Client: A phenylalanine stands out on one helix of my target, a GSKIP domain-containing protein from Pancrustacea, where aromatic rings from my nanobody meet it.

The target is: MSCEEEKVLCKEQWRSEANAVIQDVSSGLLSAAVSEVLEITDGGIYINVSTLEGNKYCIELSPNGFAIVGNGFDVRDLKEKQYFETPYSLLDSLSPMYRENFYKQLSSKLEEVQKQRD

The starting binder is: QVQLQESGGGLVQAGGSLRLSCAASEHTDGIFLMGWFRQAPGKEREFVAAIVWSVGWTYYADSVKGRFTISRDNAKRTQYLQMSSLKPEDTAVYYCAALEESNIHRISPETLYWGQGTQVTVSS

The two are predicted to dock like this:
Amino acid sequence: MSCEEEKVLCKEQWRSEANAVIQDVSSGLLSAAVSEVLEITDGGIYINVSTLEGNKYCIELSPNGFAIVGNGFDVRDLKEKQYFETPYSLLDSLSPMYRENFYKQLSSKLEEVQKQRD
Amino acid sequence: QVQLQESGGGLVQAGGSLRLSCAASEHTDGIFLMGWFRQAPGKEREFVAAIVWSVGWTYYADSVKGRFTISRDNAKRTQYLQMSSLKPEDTAVYYCAALEESNIHRISPETLYWGQGTQVTVSS
């Protein structure tokens, strides 16, 4: 491991990155949380999500981006990975309700800007 | 600080078309969304269109749906508003706006970066 002196910092960096992603996407999901089962490494971290449709997935966050690794929490049962550059594009591929909910919330906020004094 | 430069405004007859452009003049990482607002004389500023930068998702006010198209060029950090089937009621100053990712949960006039505006005038 090339960051022996920084092992805690590498894991803390991945956990911090994952928590920021979770905060950004949670309003469009039933749940999102860092996996407590799959080990955090300097090469990435795993996030369990439950979509508004009720489907569960395990997502890998790594230097290569975001990938679906499992059709359930805490599992890596998918043999091939498709990488997405953003969590939004990955979630759009899995959850039509994610994009619709995100659209409604964002549109509402943008319309509220137009009502404020300039 | 992100600085925004608009271009493409002008005078056009009803039914015509214009294309507005807005580029970030200082390169800033982490732009989440860019878009357009407009303000006619004596009216409140109103939302027109927006695009989420990383995924290209687009949003439109009801008054412009089907007539306006927003798009982006990631390499140039430039967004475009193609306005078609223009009407006199589209006459306004059009302002480019941008939002940083750090402000995704706090969208307001104060958290948006604003351009100086470009006049669009649609005559009958």

Consultant: That is target F102, which the binder's F32 and W57 touch along with target Y88. Target L106, L110 and V113 continue a hydrophobic stripe along the helix. However plausible, the structures and binding effects here are computed, not measured. Each mutant is compared with the incumbent, the best binder so far.

Client: Which way does binding move with E to R at position 110?

Consultant: It stays about flat in the prediction, so E stays. Glutamate grazes target Q116 and arginine grazes target D118, probably too lightly for charge to matter.

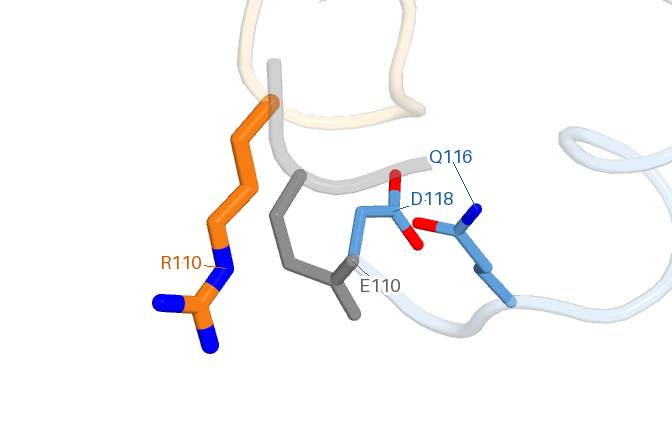
E to R at position 110, with the old side chain gray, the new orange, and target Q116 and D118 blue. In every panel, a dashed line is a polar contact in that particular model; the text goes by what most predictions agree on, which may be fewer bonds.

Client: Does Y to F at position 59 improve complementarity?

Consultant: Yes, predicted binding improves greatly, making this the incumbent. The ring keeps target Y103 and L106 and adds F102, which binder V52 now touches too, though binder W114 leaves target V113. Shedding the hydroxyl probably suits these hydrophobic surroundings.

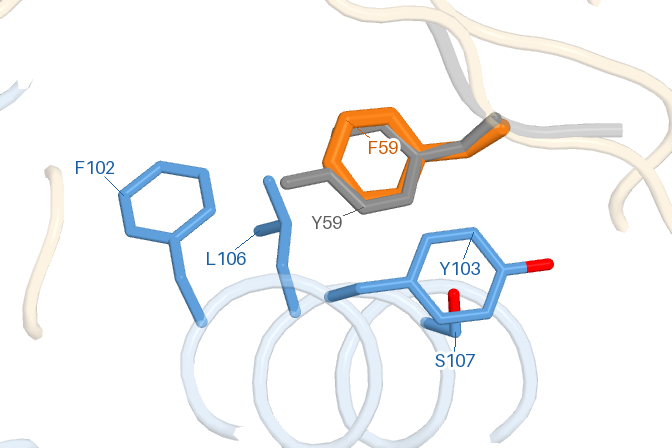
Y to F at position 59, beside target F102, Y103 and L106.

Client: Do S to R at position 54, I to V at 107 and L to I at 112 weaken the interaction?

Consultant: Yes, severely, as modelled. Arginine forms a salt bridge with target E85, where serine only skimmed T86 and Y88. Binder positions 107 and 112 keep target K109 and V113 respectively, so the contacts don't explain the loss.

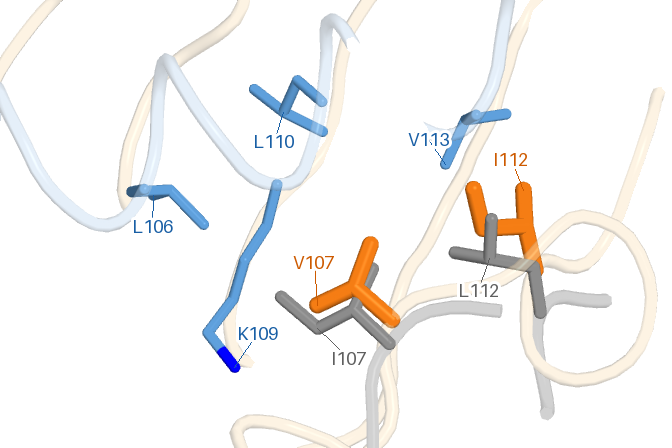
I to V at position 107 and L to I at 112, near target K109 and V113.

Client: Is F to L at position 32, with L to F at 33 and S to I at 54, an improvement or a regression?

Consultant: A large predicted regression. Binder F32 normally rests against target Y88, F102 and L106, and binder L33 against target L110. The mutant cannot be placed reliably, so its contacts are unknown.

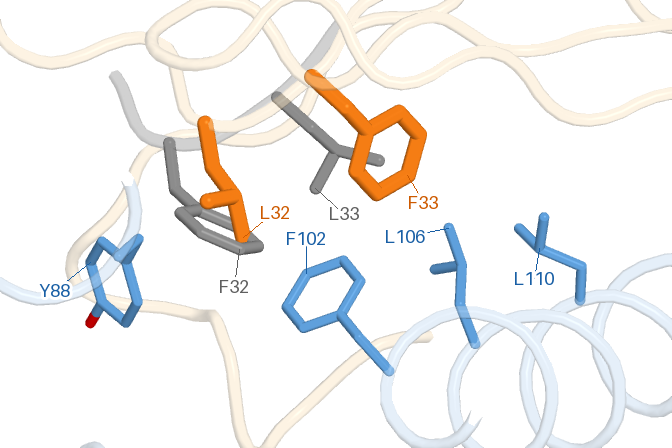
F to L at position 32 and L to F at 33, with target Y88, F102, L106 and L110.

Client: Is H to S at position 105 an upgrade?

Consultant: No, a predicted downgrade. Histidine lies against target Q23 and D24, hydrogen bonding to the latter. Serine seems too short for that and merely brushes target K109.

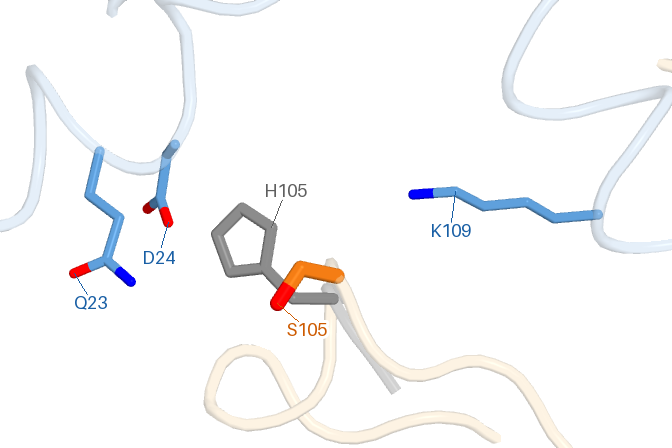
H to S at position 105, near target Q23, D24 and K109.

Client: Is F to Y at position 32, plus S to Y at 108, likely to gain or lose affinity?

Consultant: It is expected to lose a lot. Binder Y108 meets target Q116 more fully than serine does, but position 32 loses target L106 and binder F59 loses target F102. A hydroxyl at 32 may suit this greasy patch poorly, though neither mutation is isolated.

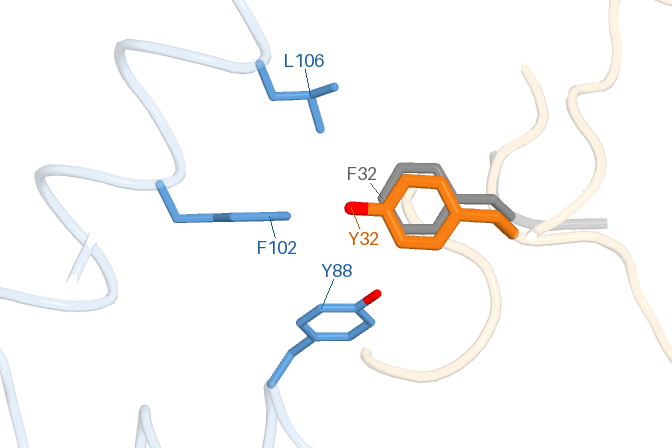
F to Y at position 32, beside target Y88, F102 and L106.

Client: Where does binding go with H to G at position 105?

Consultant: Downward, by prediction. Glycine also gives up target Q23 and D24, and new contacts elsewhere with target L110 and V113 apparently don't compensate.

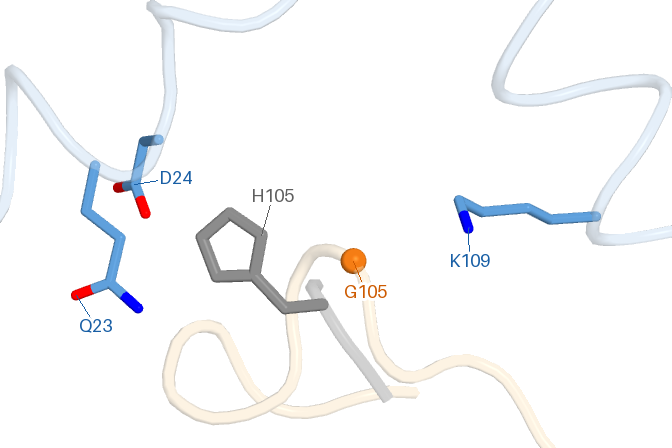
H to G at position 105, near target Q23, D24 and K109.

Client: Do P to H at position 109 and L to F at 112 improve the fit?

Consultant: Yes, computed binding improves, and both join the incumbent. Histidine keeps target Q116 but drops V113, phenylalanine stays on target V113, and binder F59 gains target L110. The larger ring may cover the stripe better, but the credit belongs to the pair.

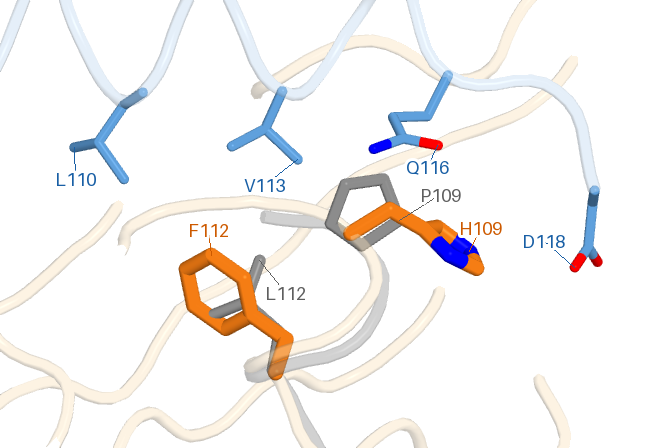
P to H at position 109 and L to F at 112, near target V113 and Q116.

Client: Does F to Y at position 59 weaken the interaction?

Consultant: Yes, sharply, in the model. With the hydroxyl restored, the ring loses target L110 and binder F32 loses target L106, again suggesting that this spot prefers a nonpolar ring.

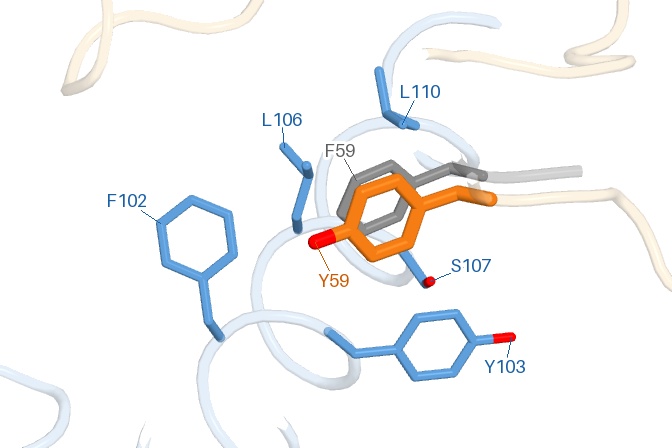
F to Y at position 59, beside target F102, Y103, L106 and L110.

Client: Improvement or regression: F to A at position 32, H to Y at 109 and F to V at 112?

Consultant: A steep predicted regression. Tyrosine touches target V113 and makes a backbone hydrogen bond with Q116, but alanine holds no stable contact, valine leaves target V113, and the binder shifts. Removing both phenyl rings plausibly costs too much packing.

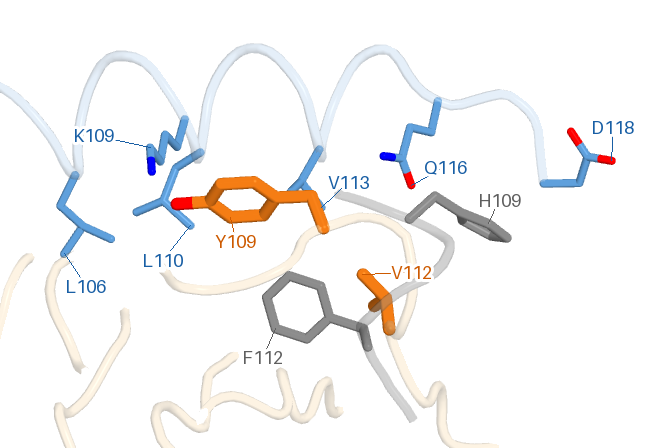
H to Y at position 109 and F to V at 112, near target V113 and Q116.

Client: Is F to Y at position 59 with H to D at 109 an upgrade?

Consultant: No, a major computed downgrade. Tyrosine again misses target L110, while aspartate loosens the contact with target Q116. Given its effect alone, the tyrosine could account for this.

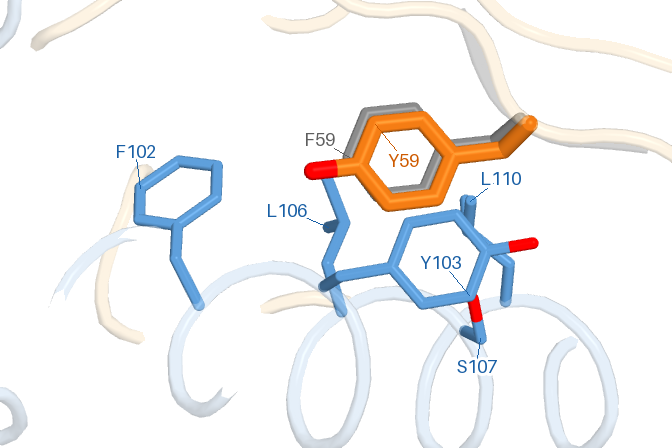
F to Y at position 59, with target F102, Y103, L106 and L110.

Client: Would A to G at position 50 with F to Y at 59 gain or lose affinity?

Consultant: It is predicted to lose heavily. Alanine's faint touch on target L110 disappears, as does the ring's contact there. Any room glycine frees apparently fails to rescue tyrosine.

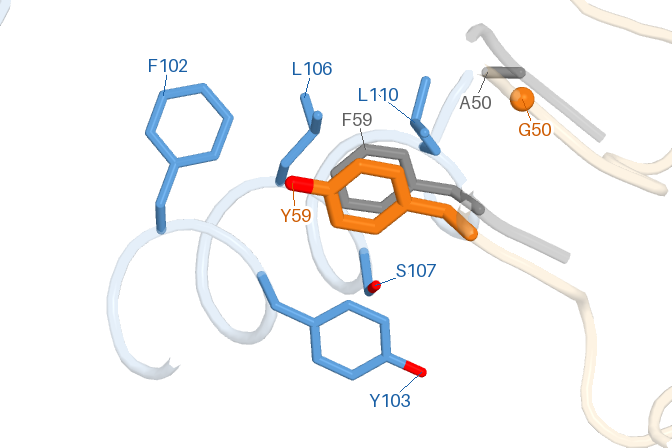
A to G at position 50 and F to Y at 59, near target L106 and L110.

Client: How does binding move with V to L at position 52, T to W at 58 and S to T at 108?

Consultant: Far downward, as computed. Leucine adds target L106, tryptophan makes a backbone hydrogen bond with target Y103, and position 108 stays peripheral. Yet binder F32, F59 and H105 lose target L106, L110 and Q23 respectively, so the added bulk may disturb existing packing.

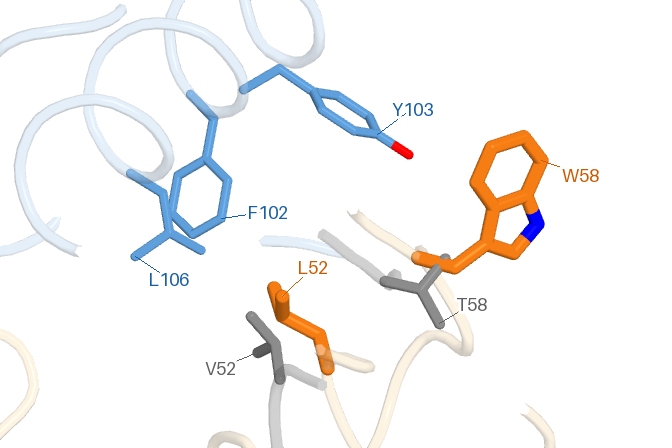
V to L at position 52 and T to W at 58, beside target F102, Y103 and L106.

Client: Do S to R at position 102, H to L at 105 and H to D at 109 improve complementarity?

Consultant: Yes, predicted binding improves, giving a new incumbent. Arginine reaches target D24, where serine had no steady partner. Leucine trades target Q23 and D24 for S27 and a backbone hydrogen bond with K109, while aspartate leaves target Q116. Binder I104 also gains target F102, Q105 and L106. Arginine may take over histidine's job at the acidic D24, though no mutation is isolated.

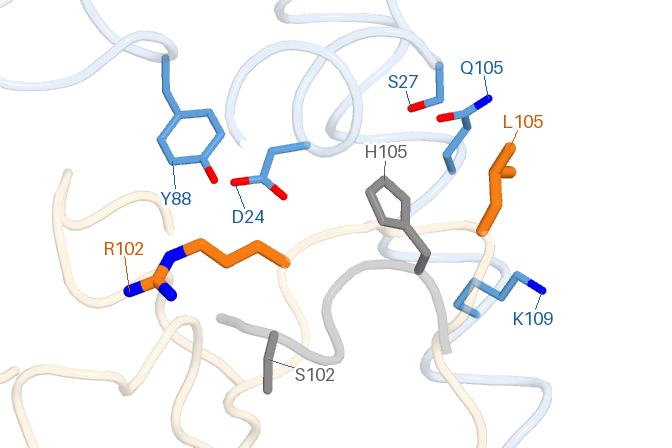
S to R at position 102 and H to L at 105, the old binder overlaid on the new pose, near target D24, S27 and K109.

Client: Does E to D at position 100 weaken the interaction?

Consultant: Yes, greatly, in the prediction. Neither residue holds the target steadily, yet binder R102 loses target D24, and binder I104 loses target F102 and Q105. The shorter side chain may reshape their loop, CDR3.

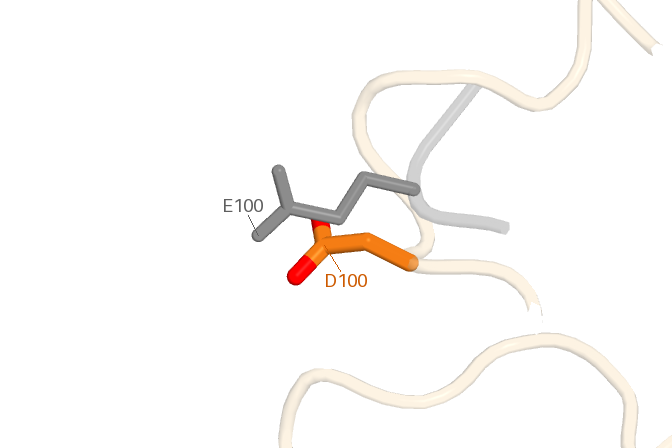
E to D at position 100, with no target residue close enough to draw.

Client: Which design comes out best?

Consultant: The incumbent carrying F59, R102, L105, D109 and F112, predicted to bind far better than the start, with a confidently modelled interface.

Its sequence is: QVQLQESGGGLVQAGGSLRLSCAASEHTDGIFLMGWFRQAPGKEREFVAAIVWSVGWTFYADSVKGRFTISRDNAKRTQYLQMSSLKPEDTAVYYCAALEERNILRISDETFYWGQGTQVTVSS

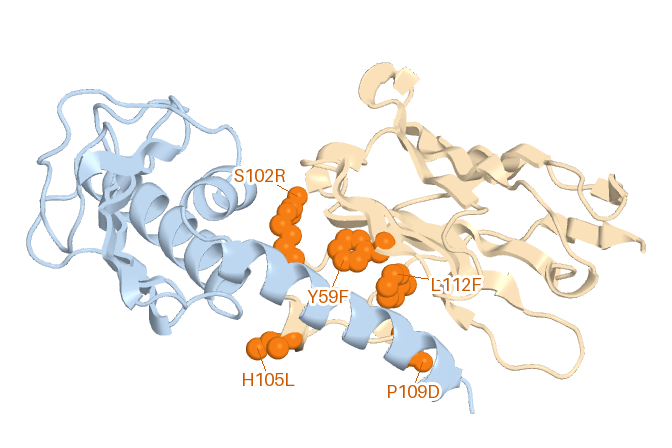
The final complex, target pale blue and binder pale orange, with side chains that differ from the start as orange spheres.

Client: So what does this target want?

Consultant: The predictions favor nonpolar cover along target F102, L106, L110 and V113. The clearest preference is phenylalanine over tyrosine at binder position 59. The binder's aromatic F32 and W57 meet target Y88 and F102, its L33, F47 and I104 line the stripe, and its F37, F112 and W114 surround target V113. Target D24 appears to want a partner, either binder H105 or R102 alongside L105.

They disfavor a hydroxyl at binder position 59, tiny residues at 105 and shortening E100, despite its lack of steady contact. Every mutant replacing binder F32 also fares badly, though always with other mutations present.